Nanobody variants against a Bacillota glycosyltransferase

The target is a glycosyltransferase from Bacillota: MKMEKTISKPKILIVHNYYQIPGGEDTVVANETKLLKQKGHEVVFYSRNNSELKDLNLFQKLCLPFTTVFSIKTYREVKEVIKKQNIDIVHVHNTLNLISPSVYYAAFACKVPVVQTIHNFRMLCPAATFYRNGNICEDCTSKGLKCAIKYSCYRQSKLQTIACVVTLKLHRFFGTYKKLNYICLTEFNMLKLLELNKGKKKIIDPEKVFIKPNFINIE

The starting nanobody, numbered sequentially along its chain: QVQLVETGGGLVQPGGSLRLSCTASGYTSDLSMLNWVRQAPGKGLEWLSGIWEGSGRIYYVDSVKGRFTISRDNAKNTLYLQMNSLQPDDTAVYFCARLLFLLGEPPIYYWGQGTQVTVSS

The two are predicted to dock like this:
């Protein structure tokens, strides 16, 4: 139909922080980008790569826990991209360690909606797996995020785990995660994400959570 | 449940103006776009204009730029199309549509019933 060809498709900013060791998330990002372009969307990238951590001087390494919580660099750069490129939707995959949740605030400042794809359980479990020492581990959801620090759940590093835990606690407190739209791969992943709402405060807006299996509706 | 109801159509002389209204109810999302689309007699659907519910960015097809103005009143949950300098080839049924974008999927379309606009001497 002519209408689909003439409708201005949303211009999408894809935001992804690459891990030092490539994972399945990198392939998902590449495939989703290809499919969005095939469907007629303009796609812009903003990315950081954790390999940059190897090149940090001592001062930058000492600042890393704070920039993991909120990167002013990311905030300014993303805000500029959104404005100059007339971005309609910000689609975020991963923010650790360099991008940080400041990307969400750049989008909020520009009044552009954010969609967060949930690739793993890191919003609940700093190890992302709910697995420790050969067994299921739900200590961070049942006993609190401090358990992750005890076990050094993020990268076997107490310091990096503290940064991850502080990031999660502060942004849960400020209501950052309630403002986002979410794409979950399965109903199970959605139900796990919504466990964040078990406490006194709503952390996730359930009306903004969608289920979309990778690649199933694009083909 | 999403519902869209158009009003404001009618008969107008060439060069005249009309203001269309669309009351939108039900599900709302900052991932959706509210649109005006028309269908002239014997022709296909033609997208005219849209406004993003999240960002408020507005887009027009080139053929109506400068003559048509899209706007909305969030308090009244109403979308408007101000149409000026109407000509006989603007004669069509005008539809309000909400398009929900789920990233990488075909948009989900919600349609109103349409309102007739006739431009004739």
């Amino acid at each position: 139909m002519k209408m689909e060809k003439t409708i201005s498709k949303p211009k999408i900013l894809i935001v992804h922080n690459y891990y030092q060791i490539p994972g399945g998330e990198d392939t998902v990002v590449a495939n989703e980008t290809k499919l969005l372009k095939q469907k007629g969307h303009e796609v812009v990238f903003y990315s950081r790569n954790n390999s940059e951590l190897k090149d940090l001087n001592l001062f930058q390494k000492l600042c890393l826990p704070f920039t993991t919580v909120f990167s002013i660099k990311t905030y300014r750069e993303v805000k500029e991209v959104i404005k100059k490129q007339n971005i309609d939707i910000v689609h975020v995959h991963n923010t650790l360690n360099l991008i940080s949740p400041s990307v969400y605030y750049a989008a909020f400042a520009c009044k552009v909606p954010v969609v967060q794809t949930i690739h793993n359980f890191r919003m609940l479990c700093p190890a992302a797996t709910f697995y420790r020492n050969g067994n299921i581990c739900e200590d961070c959801t049942s006993k609190g995020l401090k358990c992750a620090i005890k076990y050094s759940c993020y990268r076997q590093s107490k310091l990096q785990t503290i940064a991850c835990v502080v990031t999660l606690k502060l942004h849960r407190f400020f209501g950052t995660y309630k403002k986002l739209n979410y794409i979950c791969l399965t109903e199970f992943n959605m139900l796990k994400l919504l466990e964040l709402n078990k406490g006194k405060k709503k952390i996730i807006d359930p009306e903004k959570v969608f289920i979309k299996p990778n690649f199933i509706n694009i083909e | 449940q999403v519902q869209l109801v158009e009003t404001g159509g009618g008969l107008v002389q060439p060069g005249g103006s009309l203001r269309l209204s669309c009351t939108a109810s039900g599900y709302t999302s900052d991932l959706s776009m509210l649109n005006w689309v028309r269908q002239a007699p014997g022709k296909g659907l033609e997208w005219l204009s849209g406004i993003w519910e999240g960002s408020g960015r507005i887009y027009y097809v080139d053929s109506v730029k400068g003559r048509f103005t899209i706007s909305r009143d969030n308090a009244k949950n109403t979308l408007y199309l101000q149409m000026n300098s109407l000509q006989p080839d603007d004669t069509a049924v005008y539809f309000c549509a909400r398009l929900l974008f789920l990233l990488g999927e075909p948009p989900i379309y919600y349609w109103g019933q349409g309102t007739q606009v006739t431009v004739s001497s």

All structures, and all verdicts on whether an edit helps binding, are computed rather than measured.

The first step pairs F101L and G104Y in the binder's CDR3. F101 rests on target P10, while G104 grazes target L36 and K39. Our model estimates that the pair diminishes binding, so the start remains the incumbent. No reliable pose emerges to show which edit is responsible.

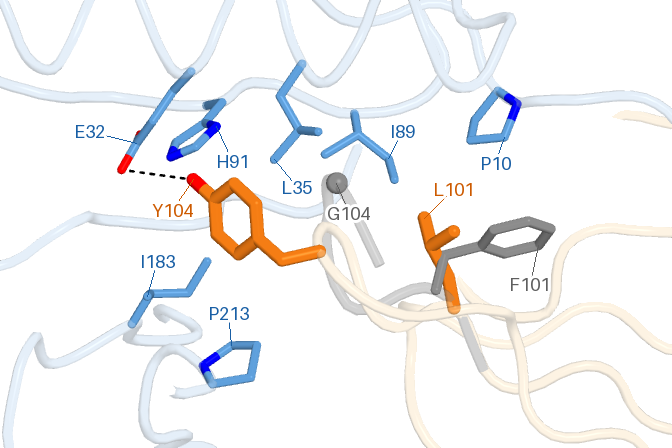
F101L and G104Y near target P10, L35 and H91, with old side chains gray, new ones orange and target residues blue. In every panel, a dashed line is a polar contact in that particular model; only those that persist from model to model count as bonds in the text.

The next step, G104F, changes only the glycine beside target L36 and K39. With it present, the binder's hold is predicted to tighten greatly, and this variant becomes the incumbent. The ring lies against target E32, L35, L36, H91 and I183, probably filling a largely hydrophobic hollow between helix and strands. The earlier setback could reflect tyrosine's hydroxyl, the loss of F101, or both.

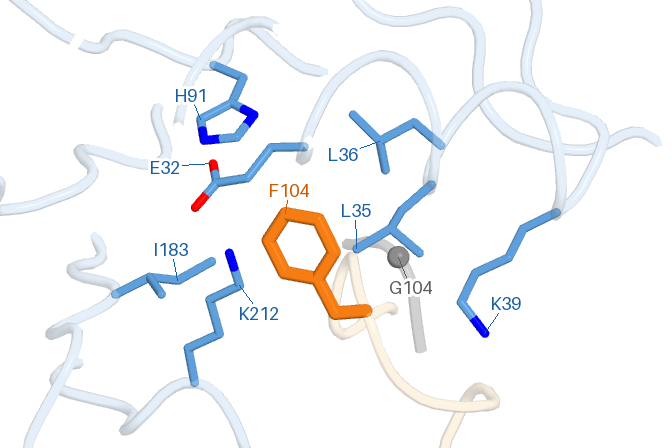
G104F with target E32, L35, L36, H91 and I183.

L31I alters a CDR1 leucine nestled among target I89, P113, V115 and N181. Assuming the binder acquires it, the complex is expected to be far less stable, so leucine stays. Isoleucine reaches target F210 but loses I89 and V115. Branching nearer the backbone apparently keeps it from these strand residues, despite similar hydrophobicity.

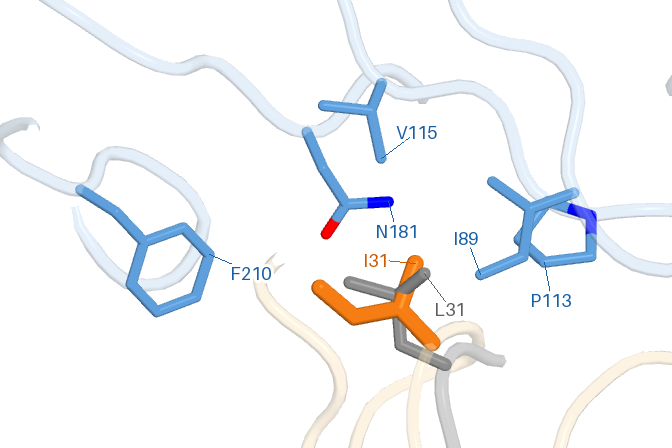
L31I with target I89, P113, V115, N181 and F210.

W52K replaces a CDR2 tryptophan that covers target P10, D88 and I89 and hydrogen-bonds to D88. The binder ends up binding far worse in the model, and the edit is dropped. Lysine forms a salt bridge with D88, which seems poor compensation for the ring's broad packing. Binder R57 also loses its hydrogen bond to the target's I87 backbone.

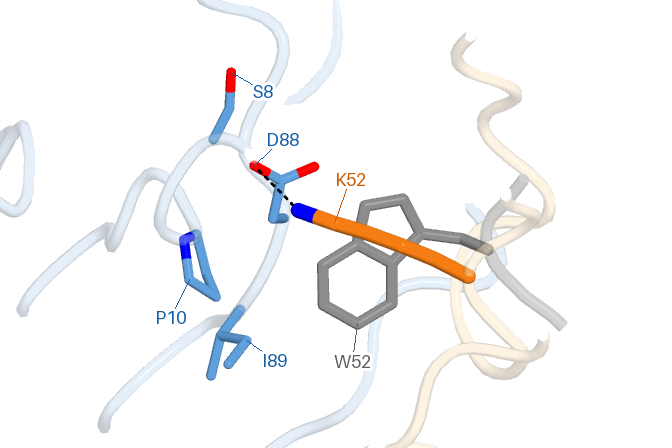
W52K with target P10, D88 and I89.

W52R puts arginine in place of the same ring over target P10, D88 and I89. Our model estimates that this weakens binding, and tryptophan stays. Arginine touches P10, forms a salt bridge with D88 and hydrogen-bonds to the target's S8 backbone, but misses I89. Its flat end group may replace more of the ring than lysine can, which would explain the smaller penalty.

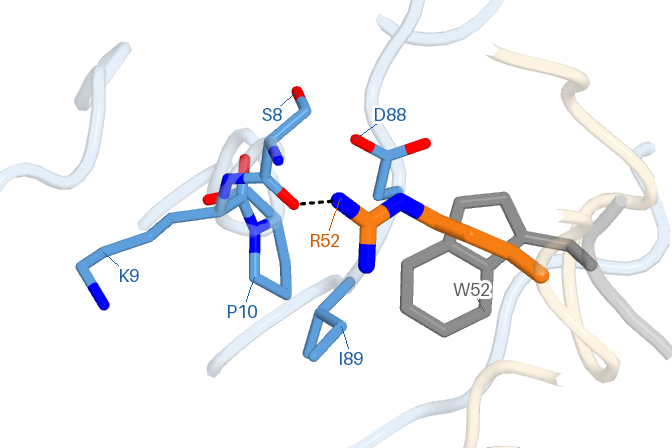
W52R with target S8, P10, D88 and I89.

Another step combines W52R with F101Y, changing binder rings that both touch target P10. With these edits, the predicted hold loosens, and neither is kept. Arginine behaves as before and tyrosine still meets P10, so the added hydroxyl appears to offer nothing that makes up for the tryptophan.

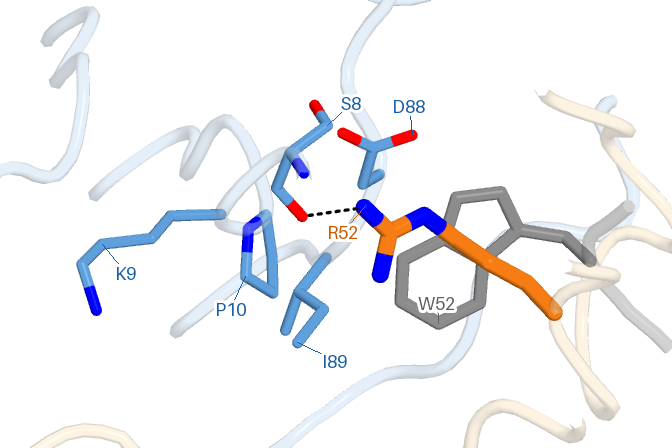
W52R, from the paired step, with target S8, P10, D88 and I89.

L31Y returns to the leucine seated against target I89, P113, V115 and N181. With tyrosine there, the modelled complex is far less stable, and the incumbent stands. The binder cannot be placed with confidence, though a bulky, polar-tipped ring plausibly overfills a site that suits leucine.

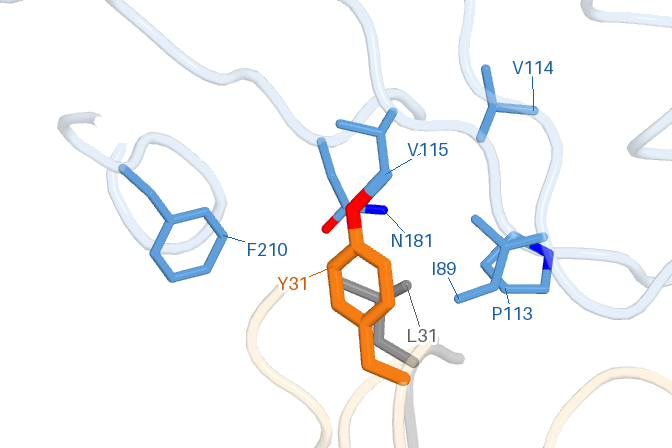
L31Y with target I89, P113, V115 and N181.

G54L adds a side chain to a CDR2 glycine that only brushes target K111. The binder ends up with better predicted binding, making this the incumbent. Leucine lies along the target's K111, V112 and P113, likely burying nonpolar loop surface that glycine leaves open. Binder D30 also gains a salt bridge with target K208.

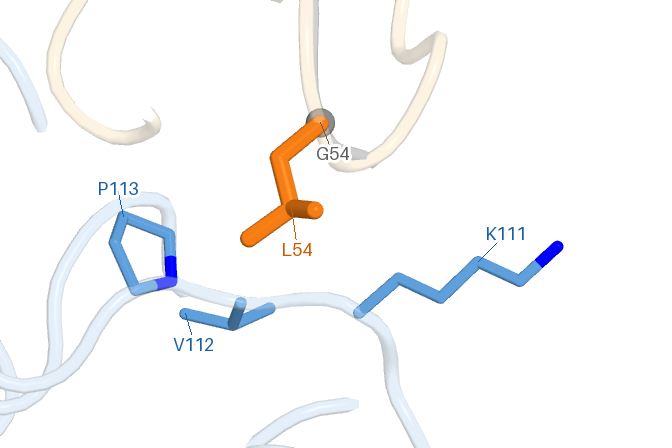
G54L with target K111, V112 and P113.

L54E swaps that leucine on the target's K111–P113 loop for an acid. Our model estimates that binding diminishes, so leucine is retained. Glutamate touches only K111, without forming a salt bridge, and binder D30 loses its bridge to target K208. This loop seems to reward nonpolar coverage more than an opposite charge.

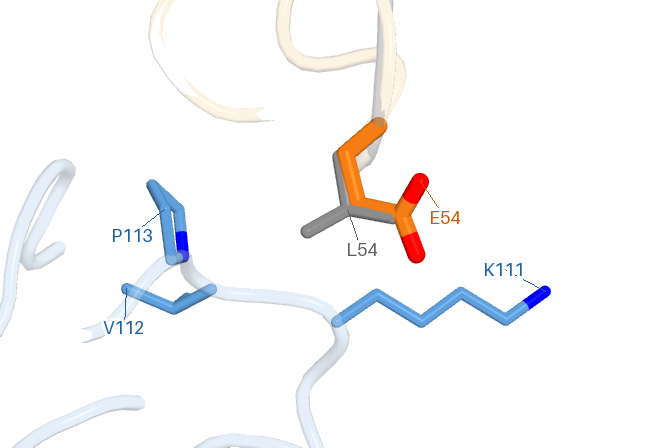
L54E with target K111, V112 and P113.

E105T shortens and neutralizes a CDR3 residue leaning on target P213. With threonine present, the binder's grip is predicted to stay about the same, and the incumbent keeps E105. Threonine also meets P213, suggesting that the charge matters little here.

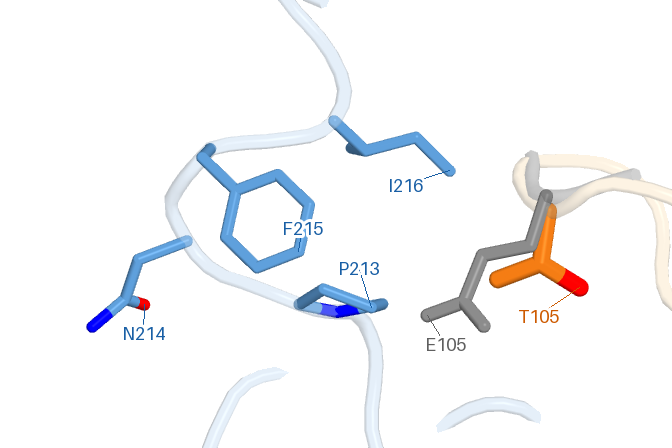
E105T with target P213, N214 and F215.

W52F and L54G together shrink the tryptophan over target P10, D88 and I89 and remove the leucine along K111–P113. Assuming both, the computed complex is less stable, and neither carries forward. Phenylalanine preserves the packing and reaches target P113 but cannot hydrogen-bond to D88, while glycine gives up most of the loop contact. Undoing G54L could account for the decline, so phenylalanine's own effect is unresolved.

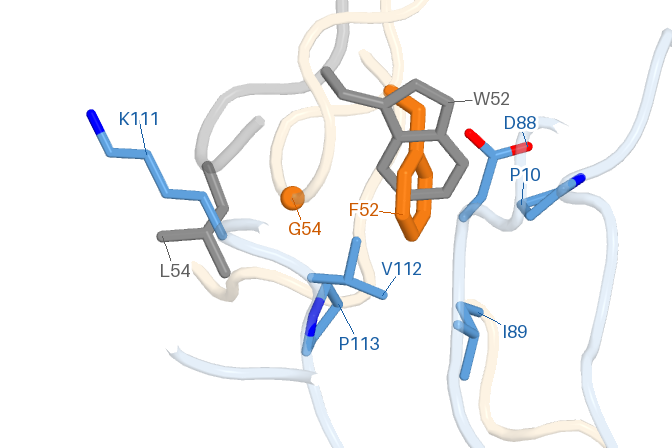
W52F and L54G with target P10, D88, I89 and K111–P113.

R57W replaces a CDR2 arginine that touches target N86, hydrogen-bonds to the I87 backbone and forms a salt bridge with D88. The binder ends up binding worse in the model, so arginine stays. Tryptophan retains only the N86 contact, and binder D30 loses touch with target P113 and N181. Bulk apparently cannot substitute for arginine's polar bonds.

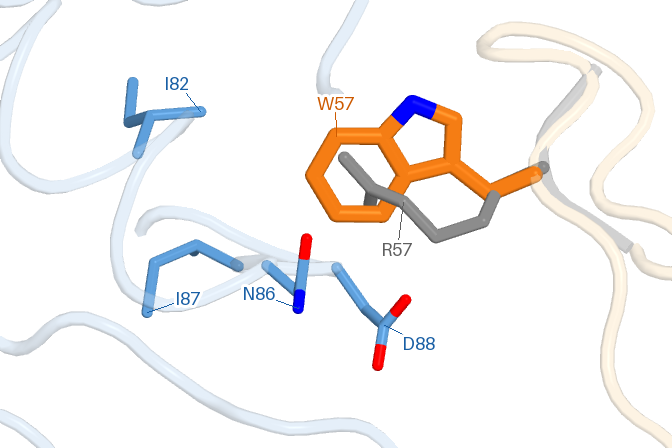
R57W with target N86, I87 and D88.

L54I and R57L change both the leucine on target K111–P113 and the arginine on target N86–D88. Our model estimates a large loss of binding, and both are discarded. There is no trustworthy pose to interpret. Losing arginine's bonds is a plausible cause, but isoleucine's shape may contribute.

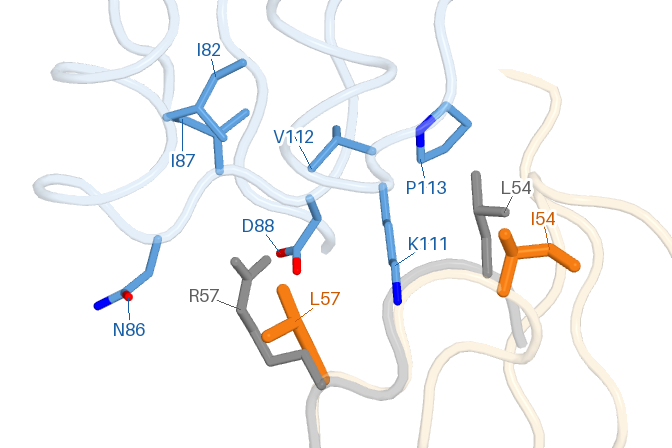
L54I and R57L with target N86–D88 and K111–P113.

L100I and Y109K come together in CDR3, where L100 has no lasting target contact and Y109 rests on target M3. Provided both are present, the hold is expected to tighten, and the pair enters the incumbent. K109 forms a salt bridge with target E4, I100 still makes no steady contact, and binder W47 gains contact with target T6 and S8. The charge pair is the likeliest explanation, but neither edit is tested alone.

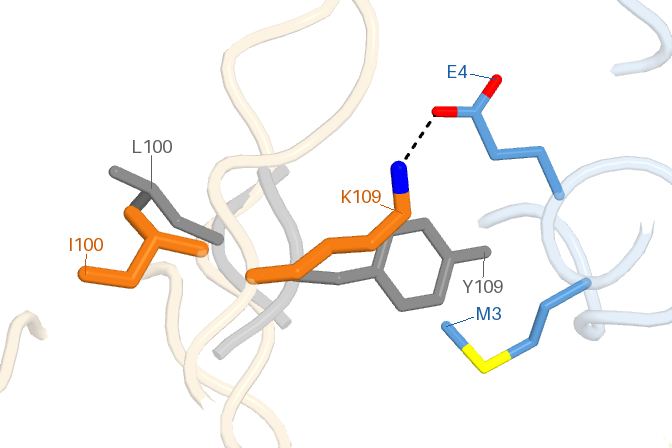
L100I and Y109K with target M3 and E4.

E105A trims the glutamate against target P213 to a methyl group. Assuming this edit, the modelled complex is about as stable as before, and the incumbent is unchanged. Alanine scarcely reaches P213, so that contact probably contributes little.

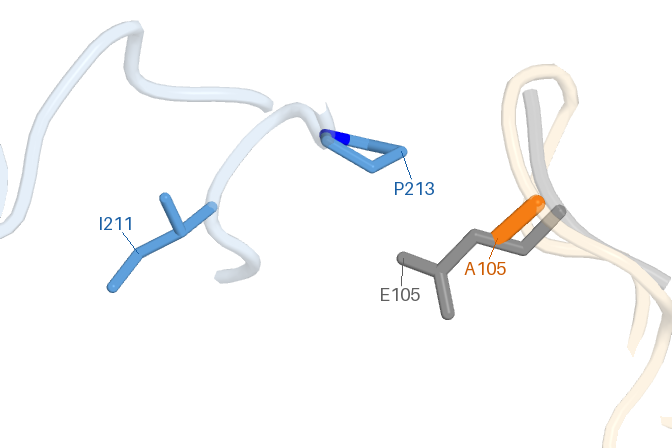
E105A with target I211 and P213.

The best design overall carries G54L, L100I, G104F and Y109K. Its interface is modelled with confidence, and it is predicted to bind far better than the start: QVQLVETGGGLVQPGGSLRLSCTASGYTSDLSMLNWVRQAPGKGLEWLSGIWELSGRIYYVDSVKGRFTISRDNAKNTLYLQMNSLQPDDTAVYFCARLIFLLFEPPIKYWGQGTQVTVSS

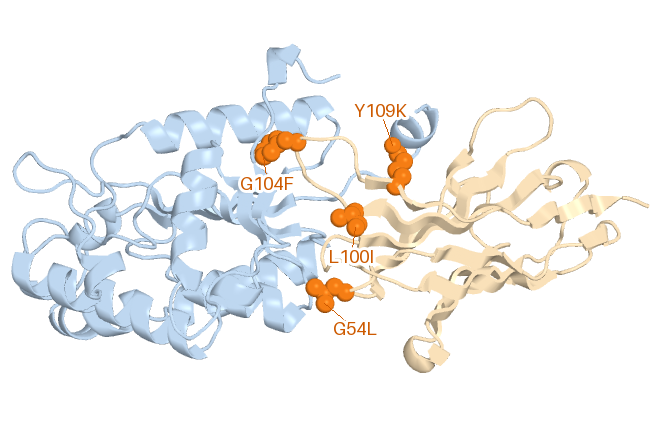
The final complex, with the target pale blue, the binder pale orange and side chains that differ from the start as orange spheres.

Against this target, the predictions favor well-fitted hydrophobic side chains: phenylalanine at binder position 104 between the target's L35–L36 helix and its strands, leucine at 31 against target I89 and V115, and leucine at 54 along target K111–P113. Binder L102 and L103 also cover the strands, though neither is varied. Around target D88, the favored residues are W52, which combines broad packing with a hydrogen bond, and R57, which supplies the counter-charge. Lysine at 109, facing target E4, is favored in company with I100, while position 105 tolerates glutamate, threonine or alanine.

The predictions argue against isoleucine or tyrosine at binder position 31, lysine or arginine at 52, glycine or glutamate at 54, and hydrophobic replacements for R57. They also suggest that a new salt bridge near target D88 is not worth the loss of well-seated nonpolar packing.